Target, an HTH arsR-type domain-containing protein from Methanobrevibacter: MEEELIEVISIVQSSENIEKILNYLENRIKTPTKIAKALNLSQANVSRTLKKLMKYGLVEILNPSVKVGRLYTITDLGKKALYYAKK

Starting minibinder, 85 residues: MSDLEEAREIIKSLREYARNGGKNGATEEVKRFGRKLDKESKDPEVRRTARVSINAAEQLDEDFDEDLAYGLISMMQMLEKLLEQ

The two are predicted to dock like this:
Amino acid sequence: MEEELIEVISIVQSSENIEKILNYLENRIKTPTKIAKALNLSQANVSRTLKKLMKYGLVEILNPSVKVGRLYTITDLGKKALYYAKK
Amino acid sequence: MSDLEEAREIIKSLREYARNGGKNGATEEVKRFGRKLDKESKDPEVRRTARVSINAAEQLDEDFDEDLAYGLISMMQMLEKLLEQ
Repeated sequence: MEEELIEVISIVQSSENIEKILNYLENRIKTPTKIAKALNLSQANVSRTLKKLMKYGLVEILNPSVKVGRLYTITDLGKKALYYAKK
Repeated sequence: MSDLEEAREIIKSLREYARNGGKNGATEEVKRFGRKLDKESKDPEVRRTARVSINAAEQLDEDFDEDLAYGLISMMQMLEKLLEQ
């Protein structure tokens, strides 16, 4: 856990877009389209970023069986990583 | 009406909601049903799925979004399956 936390803090600090996406998802459940529109990011950028964040356990999909209307939310690890990355 | 039958009826209403750009009261049905399940169910997965569904319905009431409407339909379908157990 502590080693995993250090790694994910570094991941959040590595990209302004990662921090923006995690902030937007804090206390929210969003589709990639909503994320892209709200943050003025391309859908391709958002899709790639969400895949990376899922790989590291910072976000999750609540309805993984669908291709349309996938709902993403920040995990507890993602919230911790975001908190410490802002220091 | 059983919770399972209610879930199925709400899913039907939501499909029309998504097709018609939010012209019916399906999100209110979701919130009412979701609050009932969150209060009464002993299954934590039912309660979590209900809370997610309420949240999505509230967001749709603020600003209709077709993709989010489909997301809510899928969450209600997950809820339906949990109730079938």

The site spans target N27 to K37, running from a loop into a helix, along with strand residue E60 and loop residues between L62 and L71. From binder helix 3, R48 pairs with target E60, V52 and N55 pack against target I29, and Q59 hydrogen-bonds to target I29 and K30. Binder loop residue D63 pairs with target K34, while helix 4 lies against target L62, N63, V68 and L71. All structures and binding effects here are computed by a model rather than measured.

## Round 1

With D67->E/S74->E, predicted affinity is down. In the parent sequence, D67 grazes target T31 and T33, and S74 hydrogen-bonds to target N63. The variant has no reliable pose, so the cause is unclear.

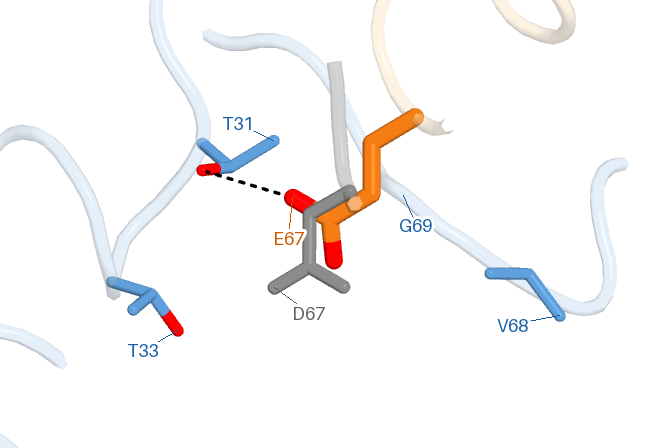
D67->E near target T31, T33, V68 and G69, with the old side chain gray, the new one orange and target residues blue. The close-ups each come from a single predicted structure, whose polar contacts are dashed; the discussion ignores those that don't recur across predictions.

## Round 2

Predicted binding after D67->T/G71->H is reduced. Binder G71 sits in helix 4, just reaching target N63, G69 and L71. Histidine may not fit there, but the model cannot place this variant with confidence.

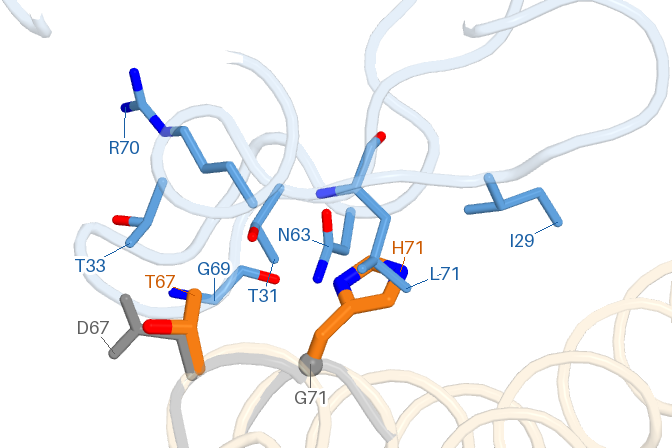
D67->T/G71->H laid onto the parent's pose, near target T31, T33, N63 and L71.

## Round 3

The bottom line on R48->H/G71->M is poorer predicted binding, again without a dependable pose. Histidine is shorter than arginine and mostly neutral, so it probably forfeits the salt bridge to target E60. Methionine may also crowd the space at binder position 71.

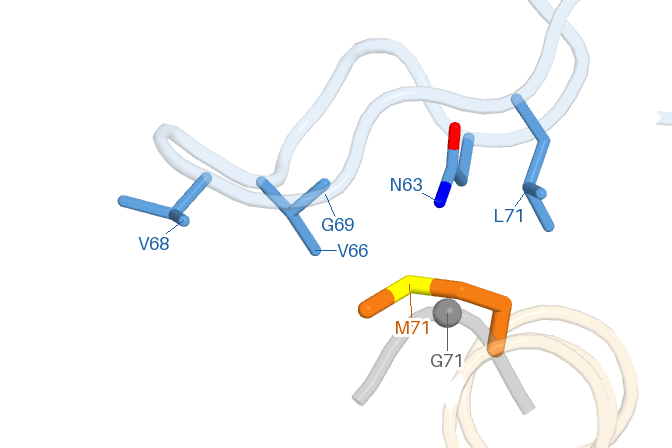
G71->M near target N63, V66, V68, G69 and L71.

## Round 4

When it comes to N55->L/D63->Q, modelled binding stays about where it was. Binder L55 extends its packing from target I29 to N27 and R28, while Q63 gives up the salt bridge to target K34. The pose shifts, and helix 4 gains contact with target I29 but loses packing elsewhere. These effects may cancel, and the parent sequence stays.

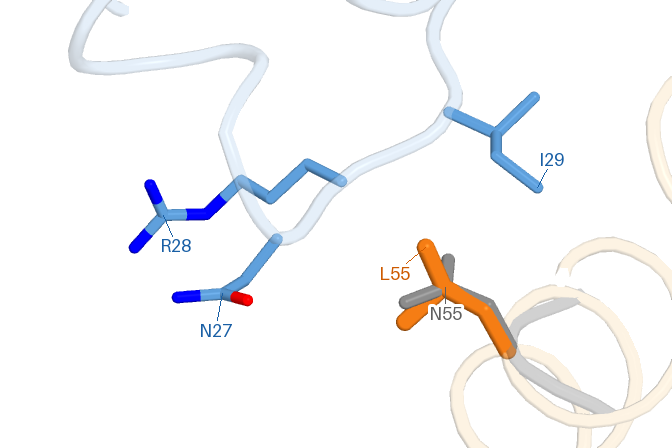
N55->L beside target N27, R28 and I29, with the old binder laid onto the new pose.

## Round 5

With F33->L/V52->I, predicted affinity is flat. Binder position 33, in helix 2, is off the interface, and I52 packs against target I29 and L62 as valine does. Binder Y70 loses its packing on target V68. Neither change is kept.

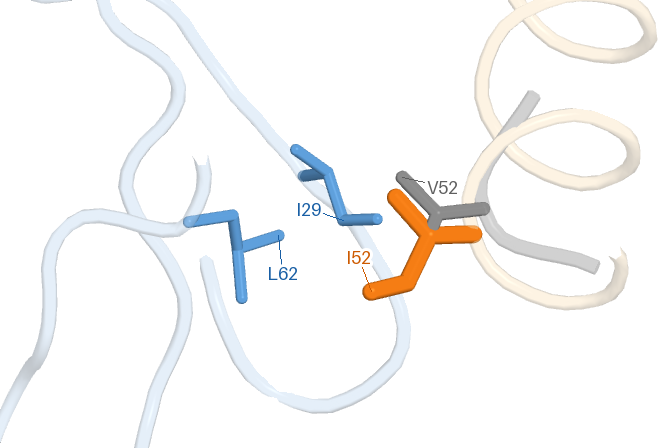
V52->I against target I29 and L62.

## Round 6

Predicted binding after D67->E/L68->G is improved. The longer binder E67 hydrogen-bonds to target T31 and T33, which aspartate only grazes. Position 68 stays marginal, though removing leucine may let helix 4 settle closer. Binder D63 also gains a salt bridge to target K37. Round 1 shares E67, so its accompanying change evidently matters. Both changes enter the parent sequence.

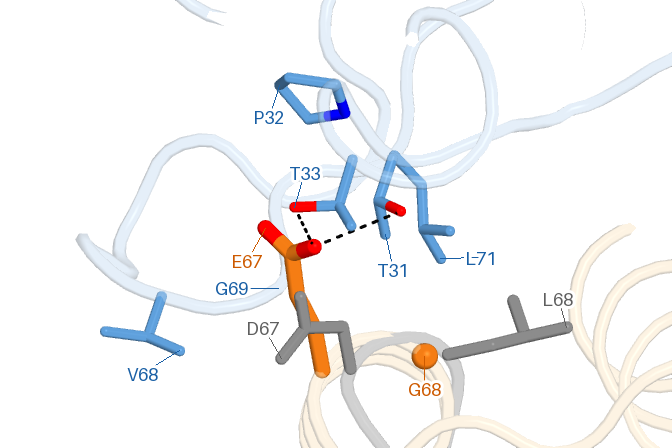
D67->E/L68->G near target T31, P32, T33 and L71.

## Round 7

The bottom line on L60->F/A69->V is poorer predicted binding. Neither binder position, in helices 3 and 4, holds a steady target contact before or after, so contacts do not explain the loss.

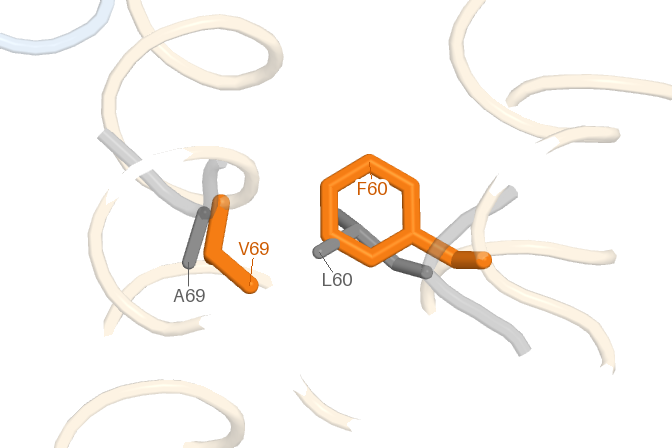
L60->F/A69->V, with no target residue close enough to draw.

## Round 8

As for E62->D/F64->M, modelled binding gets far worse. Binder position 62, in helix 3, stays off the interface, and loop position 64 loses a faint touch on target K34. Binder V52 leaves target I29, and Q59 trades its hydrogen bond to target K30 for other contacts along that loop. The size of the drop is hard to explain.

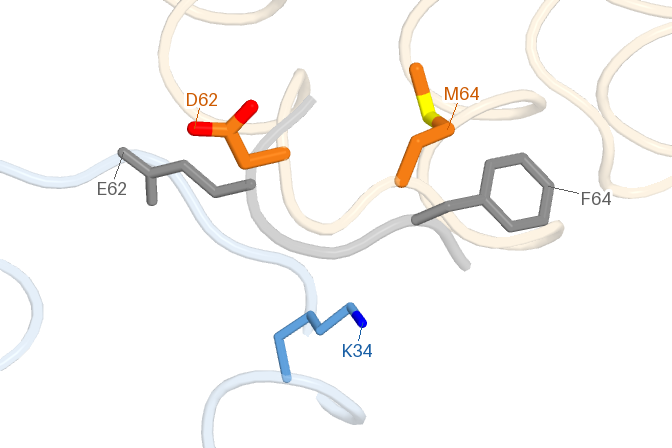
F64->M/E62->D near target K34.

## Round 9

With V52->I/Q59->D, predicted affinity is up. Binder I52 keeps valine's contacts. D59 replaces a neutral amide bonded to target I29 and K30 with a carboxylate that forms salt bridges to target K30 and K34, while binder D63 gives up its own bridge to K34. Matching these positive lysines is the likely benefit, since round 5, which includes V52->I, is flat. Both changes carry forward.

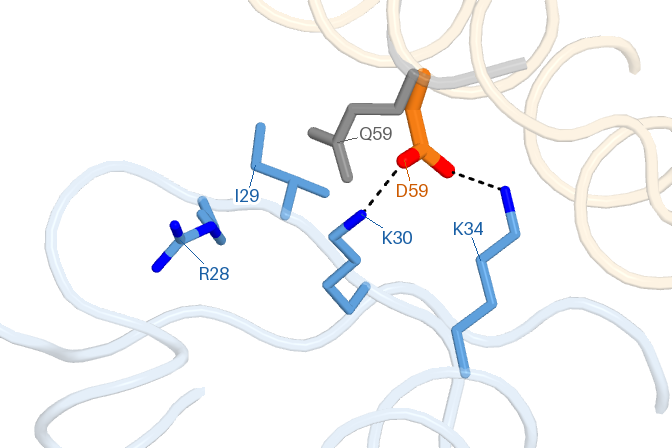
Q59->D among target R28, I29, K30 and K34.

## Round 10

Predicted binding after N55->Q/E62->D is improved. Binder Q55 packs against target I29 as asparagine does, D62 has no steady contact, and S74 gains packing on target N63. This does little to explain the gain, though it shows that D62 is not always harmful. Both changes join the parent sequence.

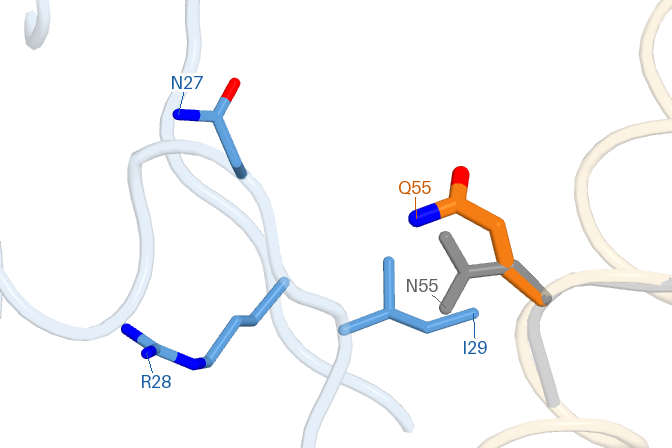
N55->Q beside target N27, R28 and I29.

## Round 11

The bottom line on D59->F/M78->Q is much poorer predicted binding. Binder F59 packs against target R28 and I29 but cannot pair with the lysines, and binder D63 and D65 lose salt bridges to target K37 and K34, respectively, although D63 picks up K34. In helix 4, Q78 only brushes target N63, where methionine packs. Lost charge pairing and lost packing may both contribute.

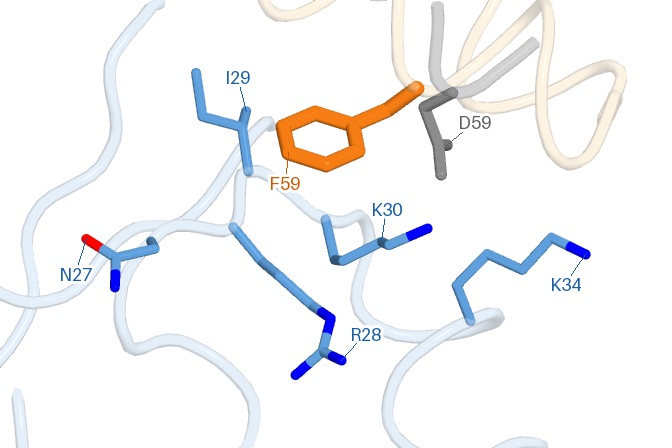
D59->F near target R28, I29, K30 and K34.

## Round 12

When it comes to Y70->F/M75->F, modelled binding gets worse. Binder F70 packs on target V68, which tyrosine just reaches, and F75 keeps methionine's partners, target L62, N63 and L71. Binder S74 loses its packing on target N63, so perhaps a rigid ring fits this patch less well than flexible methionine.

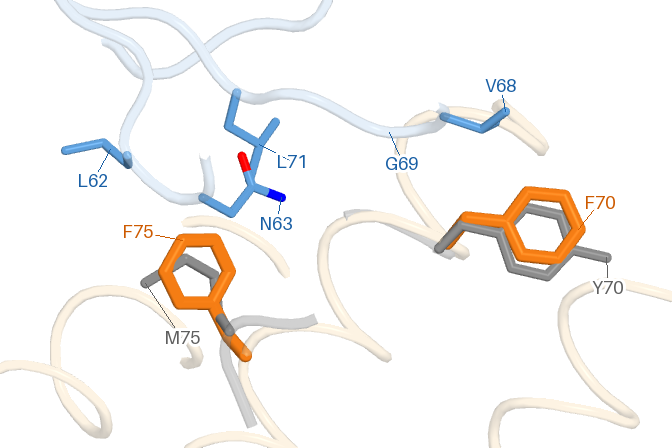
M75->F/Y70->F against target L62, N63, V68 and L71.

## Round 13

With D38->E/A56->L, predicted affinity is down. Binder position 38, in helix 2, is off the interface. L56 packs against target L71, which alanine only skims, but binder Q55 leaves target I29 and D59 loses its bridge to target K34. The added bulk may displace helix 3.

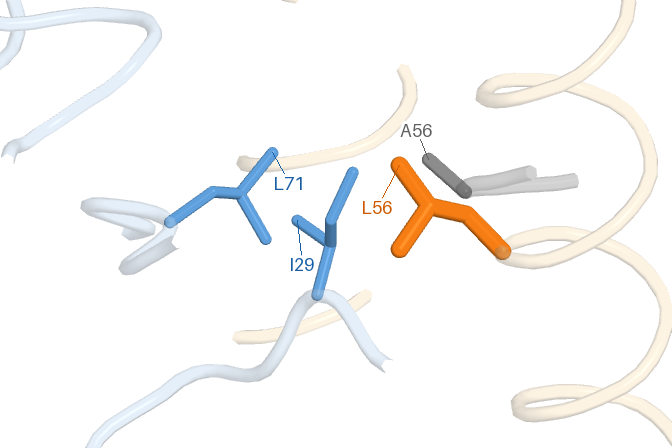
A56->L between target I29 and L71.

## Round 14

Predicted binding after V46->T/S74->L is sharply reduced. Binder position 46, in helix 3, has no steady contact. S74 packs against target N63, whereas L74 only skims N63, S65 and V68. A large nonpolar side chain may suit this partly polar loop poorly.

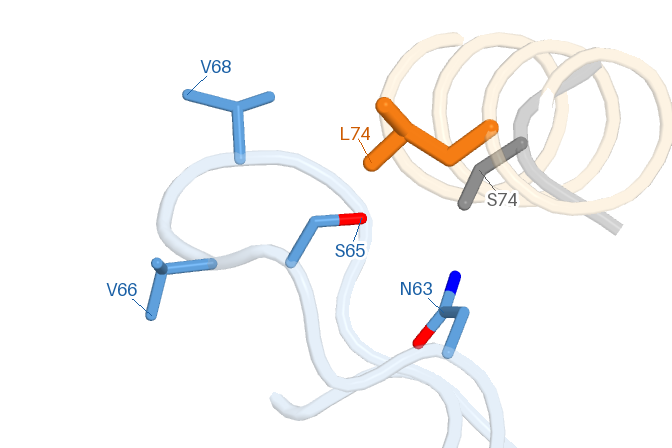
S74->L beside target N63, S65, V66 and V68.

## Round 15

The bottom line on F64->M/E84->Q is essentially unaffected predicted binding, and the parent sequence stays. Neither binder position contacts the target steadily. Binder D59 trades its lysine salt bridges for contacts with target R28 and I29, so those bridges appear replaceable. M64 alone also seems unlikely to explain round 8.

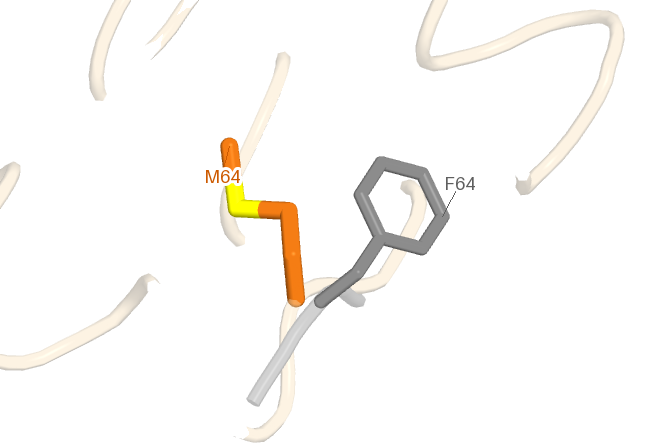
F64->M, with no target residue close enough to draw.

## Round 16

As for A56->L/S74->L, modelled binding gets far worse, and no trustworthy pose emerges. Both changes enlarge small binder residues facing the target, near L71 and N63 respectively. Crowding is a plausible cause, consistent with rounds 13 and 14.

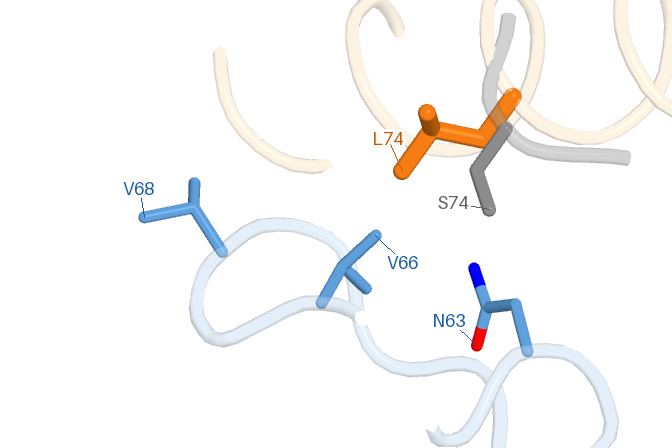
S74->L near target N63, V66 and V68.

## Round 17

With G21->K/A56->L, predicted affinity is down. Binder loop position 21 stays off the interface. L56 again gains packing on target L71 while binder Q55 and D59 lose contacts. The same pattern as round 13, with a different accompanying change, points to leucine as the cause.

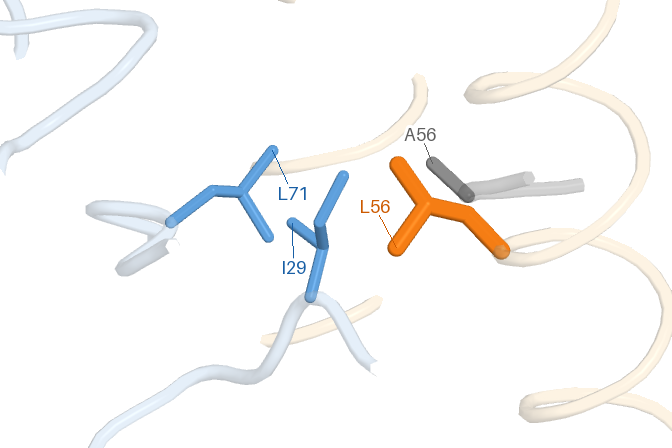
A56->L beside target I29 and L71.

## Round 18

Predicted binding after Q55->Y/D59->E is reduced. Binder Y55 adds packing on target R28 and a hydrogen bond to the backbone of target I29. E59 keeps the salt bridge to target K30 but loses K34. Aspartate's shorter reach may fit better between the lysines, though tyrosine could also be responsible.

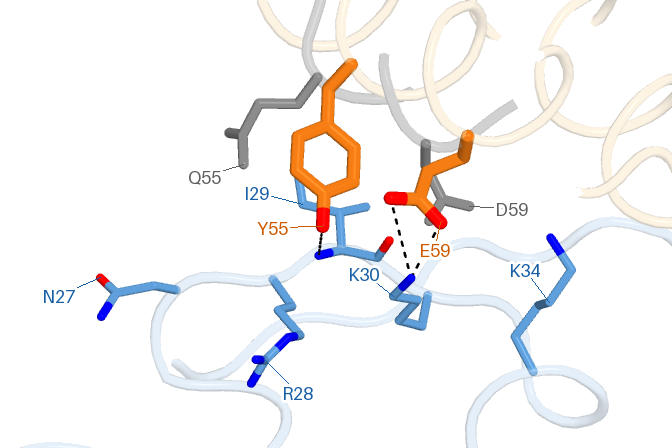
D59->E/Q55->Y near target R28, I29, K30 and K34.

## What the target wants

The best design comes from round 10 and carries V52->I/N55->Q/Q59->D/E62->D/D67->E/L68->G. Its predicted binding is far better than the start's, with a confidently modelled interface.

Final sequence: MSDLEEAREIIKSLREYARNGGKNGATEEVKRFGRKLDKESKDPEVRRTARISIQAAEDLDDDFDEEGAYGLISMMQMLEKLLEQ

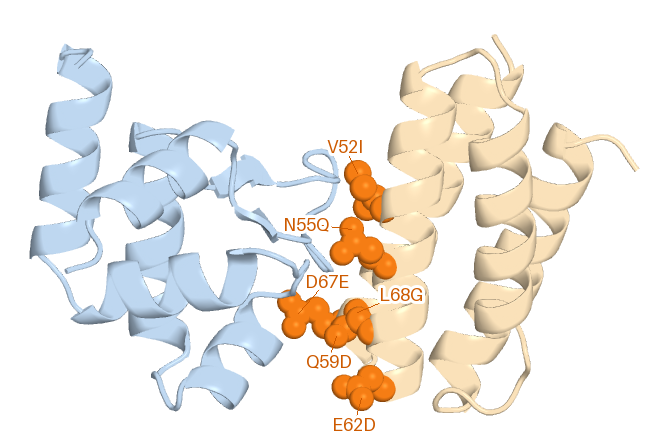
The final complex, with the target pale blue, the binder pale orange and side chains that differ from the start as orange spheres.

The predictions favor acidic binder residues facing the target's lysines: D59 for K30 and K34, D65 for K34, and D63 for K37. They also favor binder E67, beside G68, reaching the target's T31 and T33, and binder R48 paired with target E60.

For packing, they favor medium-sized side chains: binder I52 on target L62, Q55 on target I29, M75 across target L62, N63 and L71, and M78 on target N63. Binder positions 56, 71 and 74 appear best left small, since every variant enlarging them is predicted to bind less well. Aromatic rings at binder positions 55, 59 and 75 also look worth avoiding, though each is tested only alongside another change.